User: The target is the outer membrane lipoprotein Blc from a Pseudomonadota bacterium: MKFARNIFPTQPLEILLRTLNDLGFPFMDSQRAETQTVRNVDLERFMGTWFVQSHTPLLIDDHSSNQTETYALNASGAIDVTYHFQRFGREFTLEPEGKVINKKTNAHWSMRFFKIFPGDYLIVRLADDYSYTAVSVPSKKLLWIMSREKSMDPKIYQDLCTNLKKDGYAVDSMRLVPQS
The starting minibinder is: MTEEEERERMIRQFRTLLDFLEAVMEERRARDGRGGRPFAGIVLRLDESEIDEASDAALENQYEILAAMLKAVLKQ
Where does it sit?

Expert: Its first helix lies across Blc's strands and neighboring loops. Binder R9 and R12 form salt bridges with target D80 and E95, binder M10 meets target F114, and binder F20 nestles among target I60, F85, R87, F88 and F92. All structures and binding effects here are computed, not measured.

User: Is G41P an improvement or a regression?

Expert: Neither; it is predicted to perform on par. This binder loop position has no lasting target contact with either residue. The pose shifts, trading some hydrogen bonds for a salt bridge between binder E26 and target R90. The starting sequence remains the working design.

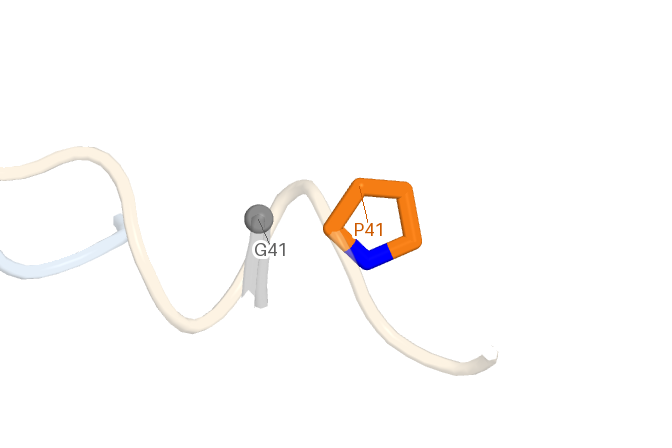
G41P, with the old side chain gray and the new orange; target residues, blue in close-ups, are too distant to appear. Here and below, any dashes link polar atoms that lie close in one sampled model; a bond that most other predictions lack is treated as absent in the text.

User: Tag F14L/D56M as better, worse or tie.

Expert: Better, by prediction, so it becomes the working design. Binder F14 only grazes target F114, and neither new residue makes a stable contact. The pose moves, separating binder E6 from the like-charged target E97 but breaking binder R9's bridge to target D80. Reduced repulsion may help, though neither mutation can be credited alone.

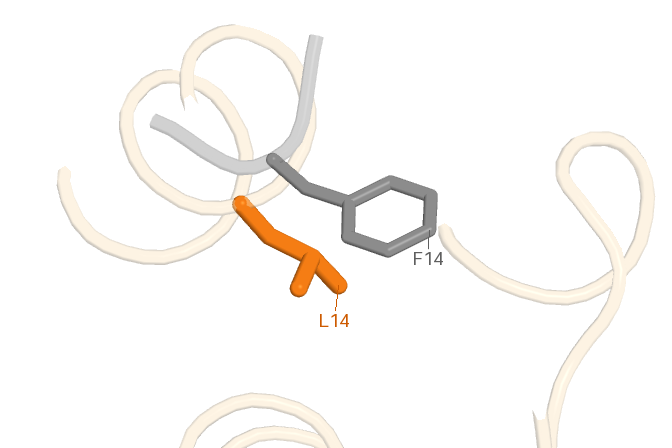
F14L, with no target residue near enough to show.

User: Should I worry about V43L/L74M?

Expert: Yes, binding is predicted to worsen. Binder position 43 stays off the interface, and M74 touches target L59 as leucine does. In the shifted pose, binder F20 loses target F85 and binder K75 loses target L59, which may outweigh a new salt bridge from binder R9 to target E97.

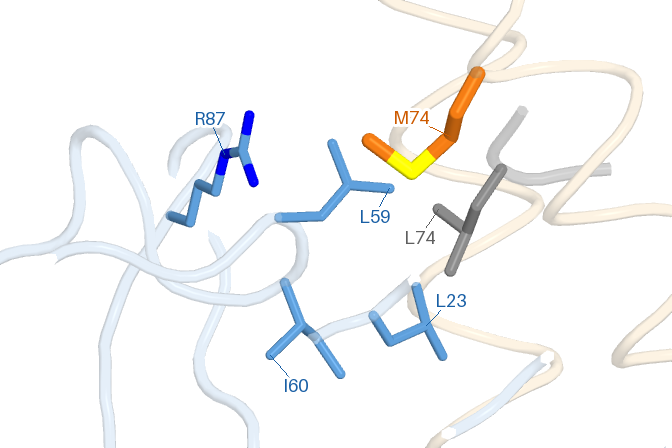
L74M with target L23, L59, I60 and R87.

User: Does I42P improve on the working design or set it back?

Expert: It is a predicted improvement and is kept. Neither residue engages the target, so contacts don't explain it. Proline may steady the binder's loop by restricting its backbone.

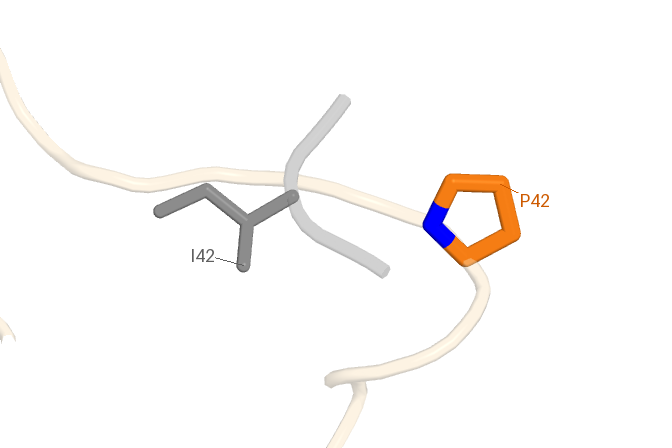
I42P, with no target residue in drawing range.

User: Better, worse or tie for A23M/L74W?

Expert: Far worse, in the prediction. Binder A23 sits against target F88 and R90, and binder L74 against target L59, but the variant cannot be placed reliably. Extra bulk may crowd either site.

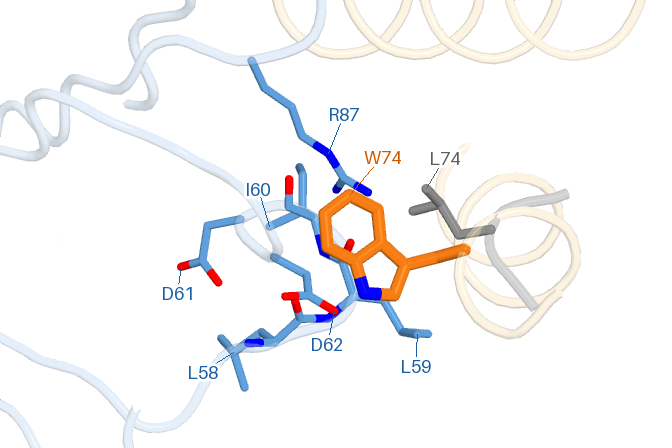
L74W overlaid on the earlier pose, with target L58, L59, I60, D61, D62 and R87.

User: Could E6F/Q13N wreck binding?

Expert: No, it is expected to enhance binding, and both mutations carry forward. Unlike the glutamate, binder F6 rests against target R112 and F114, plausible partners for an aromatic ring. The shorter N13 keeps the hydrogen bond to target E95's backbone, while binder T16 takes over the one to target T93. Binder R9 also regains target D80. Either mutation could be responsible.

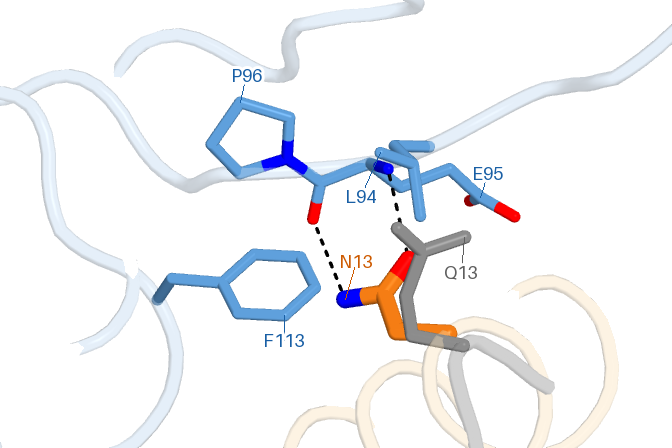
Q13N with target L94, E95, P96 and F113.

User: Is M10Q/Q62R a step forward or back?

Expert: A predicted step back. Binder Q10 still meets target F114, adding a hydrogen bond to its backbone and a contact with target I7. Binder R62 newly reaches target R18 and D22. However, the pose shifts and binder L17 and Y63 leave target F113, so the gains may not repay the lost hydrophobic packing.

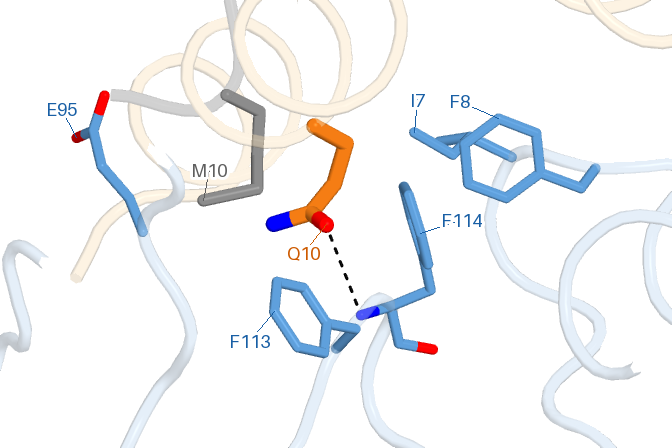
M10Q with target I7, F8, E95, F113 and F114.

User: How would you tag R28H?

Expert: Worse, as modelled. The pose changes, but neither arginine nor histidine holds a target contact here, leaving the cause unclear.

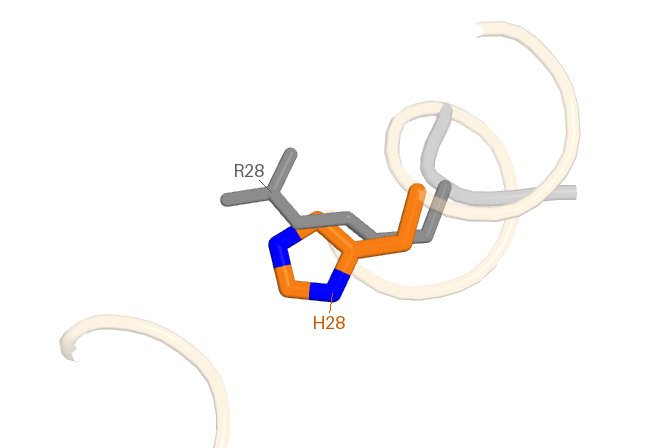
R28H, with no target residue close enough to draw.

User: Is M10K/N13Q cause for concern?

Expert: Yes, predicted binding is far worse. Binder K10 loses methionine's contact with target F114, while Q13 retains the bond to target E95's backbone. The binder shifts, and its T16 comes away from target F92 and L94. A charge probably suits the aromatic patch poorly, although the return to glutamine may contribute.

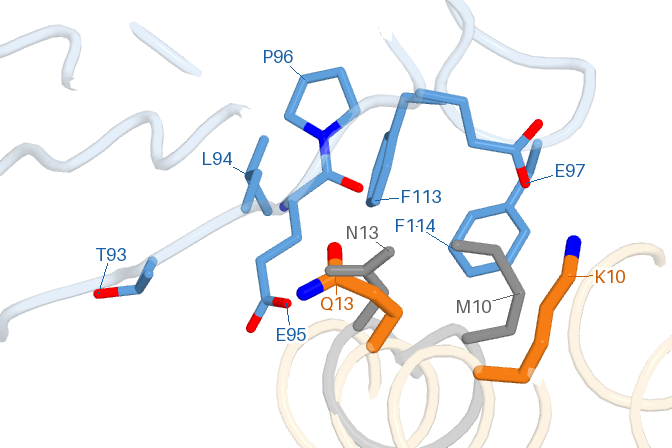
M10K/N13Q with target T93, L94, E95, P96, E97, F113 and F114.

User: Is Q62R alone an improvement or a regression?

Expert: Neither; it is computed to be about level and is not adopted. Binder position 62 makes no lasting contact before or after. This points to M10Q, alone or in combination, as the likely problem in M10Q/Q62R.

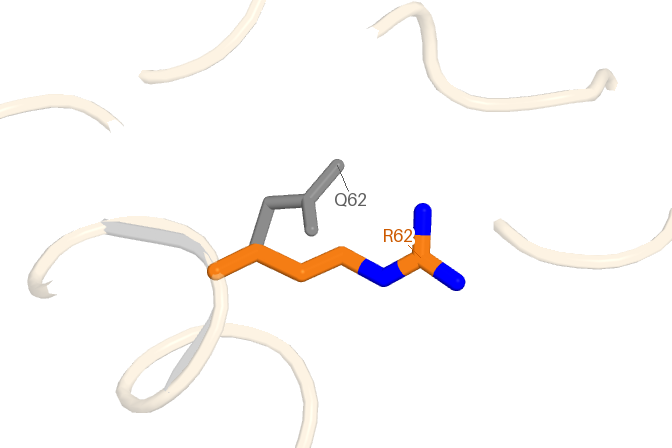
Q62R, with no target residue near enough to appear.

User: Which tag fits F20I/Q62R?

Expert: Worse, by prediction. Binder I20 keeps target I60 and F92 but loses F85, R87 and F88 as the pose moves. R62 again finds no partner. Since Q62R alone ties, the likely cause is that branched isoleucine cannot span the pocket as a phenyl ring does.

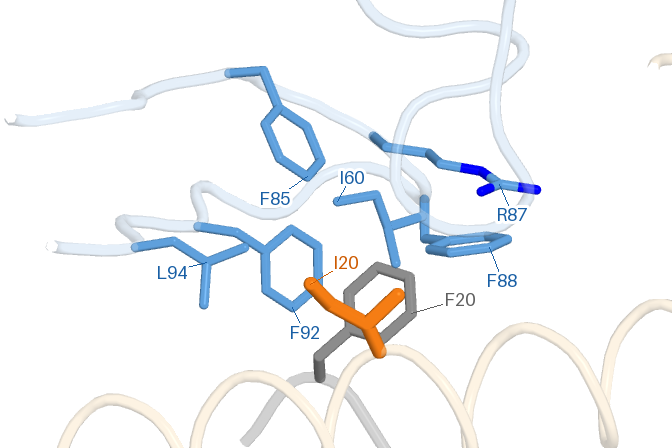
F20I with target I60, F85, R87, F88, F92 and L94.

User: Should A68L worry me?

Expert: Yes, binding is expected to weaken. Neither residue contacts the target steadily, yet the pose shifts. Binder E60 loses target K115, but that also happens in the Q62R tie, so the contacts offer little explanation.

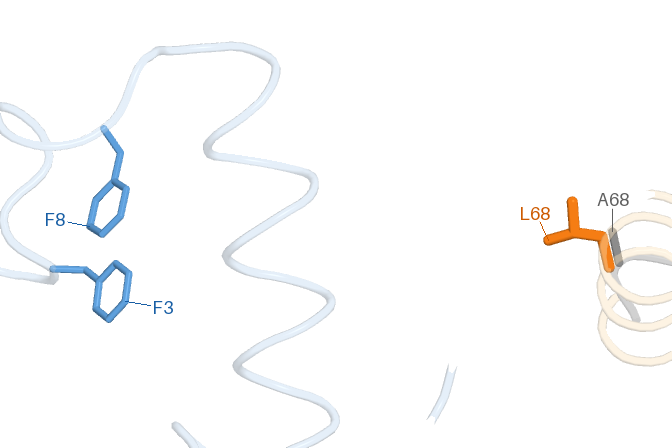
A68L with target F3 and F8.

User: Is M10K/A23D a gain or a loss?

Expert: A large predicted loss, with no dependable pose to inspect. In the working design, binder M10 and A23 lie against target F114 and F88, respectively. Burying charges against those rings is probably costly, even with target R90 near the aspartate. Both designs containing M10K fare very badly, though neither isolates it.

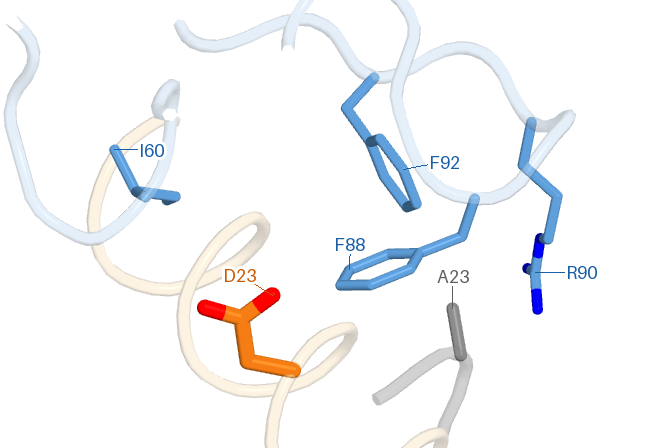
A23D overlaid on the earlier pose, with target I60, F88, R90 and F92.

User: Tag V24A/N61E: better, worse or tie?

Expert: Better, as computed, making it the working design. Binder A24 still touches target F88, and position 61 remains without a partner. Elsewhere, binder E3 gains a salt bridge to target R112, binder F6 reaches target E97, and binder M10 adds target F113. Alanine may let the helix settle more snugly, but its effect cannot be separated from N61E's.

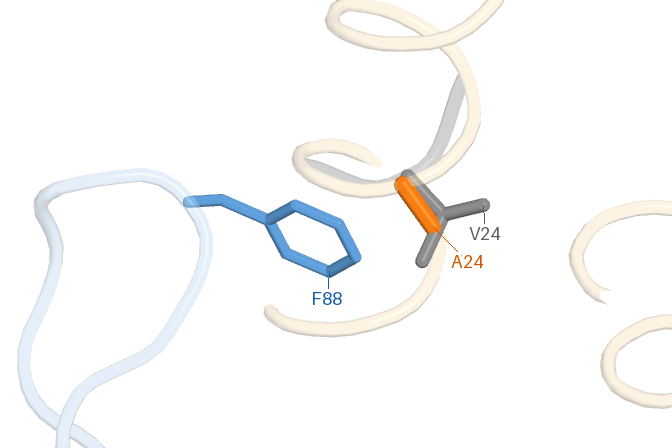
V24A with target F88.

User: Might E3D/D19W harm binding?

Expert: Yes, it is predicted to. Binder W19 lies against target R90 and F92, which aspartate only brushes, but the shorter D3 loses the bridge to target R112. The pose shifts, with binder F6 leaving target E97 and F114, and binder M10 leaving target F113. These losses may outweigh tryptophan's added contact.

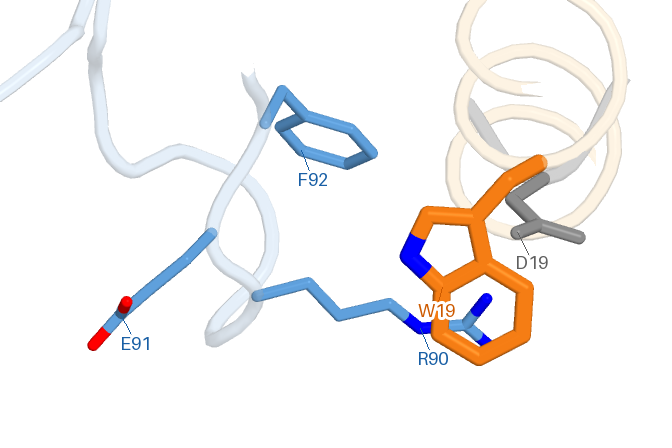
D19W with target R90, E91 and F92.

User: Improvement or regression for M10F/F20M?

Expert: A modelled regression. Binder F10 keeps target F114 but not F113, and binder M20 gives up target R87 and F88. Binder E3 and F6 also lose target R112. Shape seems to matter beyond hydrophobicity, though either mutation could be at fault.

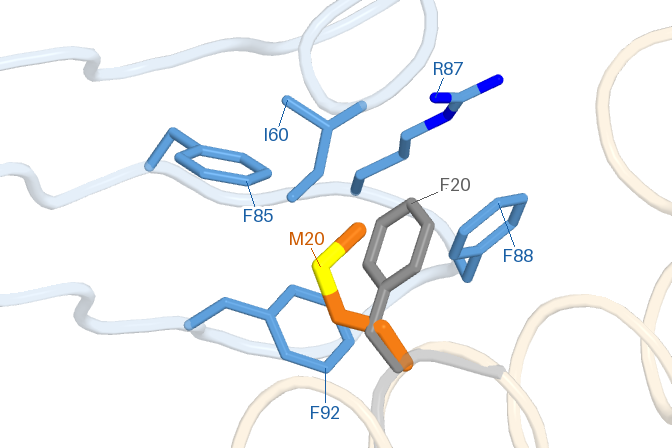
F20M with target I60, F85, R87, F88 and F92.

User: And the tag for M10D/M56Q?

Expert: Worse, in the prediction. Binder D10 retains target F114 but loses F113, while position 56 only skims F114 either way. The altered pose also parts binder L17 from target F113 and binder E3 from target R112. A short, charged side chain probably covers these rings less well than methionine.

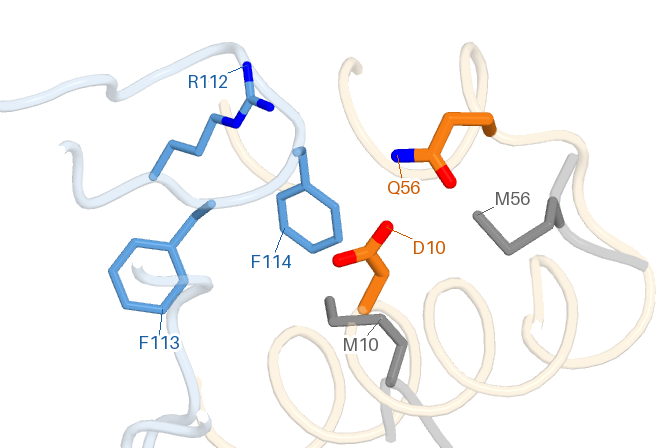
M10D/M56Q with target R112, F113 and F114.

User: Which design is best overall?

Expert: The one carrying E6F/Q13N/F14L/V24A/I42P/D56M/N61E, which has a confidently modelled interface and is predicted to bind far better than the start: MTEEEFRERMIRNLRTLLDFLEAAMEERRARDGRGGRPFAGPVLRLDESEIDEASMAALEEQYEILAAMLKAVLKQ

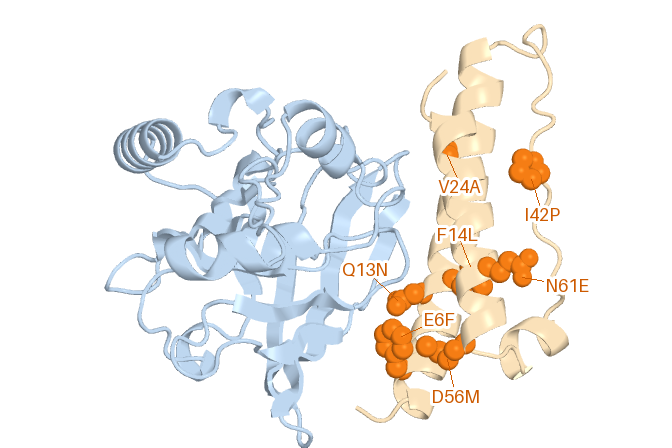
The final complex, with the target pale blue, the binder pale orange and side chains that differ from the start as orange spheres.

User: What does this target want from a binder?

Expert: The predictions favor a helix linking two aromatic patches. At one, binder F20 fills the pocket around target F85, F88 and F92, with small alanines at 23 and 24 beside it. At the other, binder F6, M10, L17 and Y63 supply aromatic or flexible hydrophobic side chains around target F113 and F114. Polar contacts complete the interface: binder E3, R9 and R12 pair with target R112, D80 and E95, respectively, and binder N13 hydrogen-bonds to target E95's backbone. Away from the interface, proline is favored at binder position 42.

The predictions disfavor designs that replace binder M10 or F20, or put bulk or charge at position 23, although that evidence comes from paired mutations. They also disfavor R28H and A68L, so a position without target contacts is not necessarily free to change.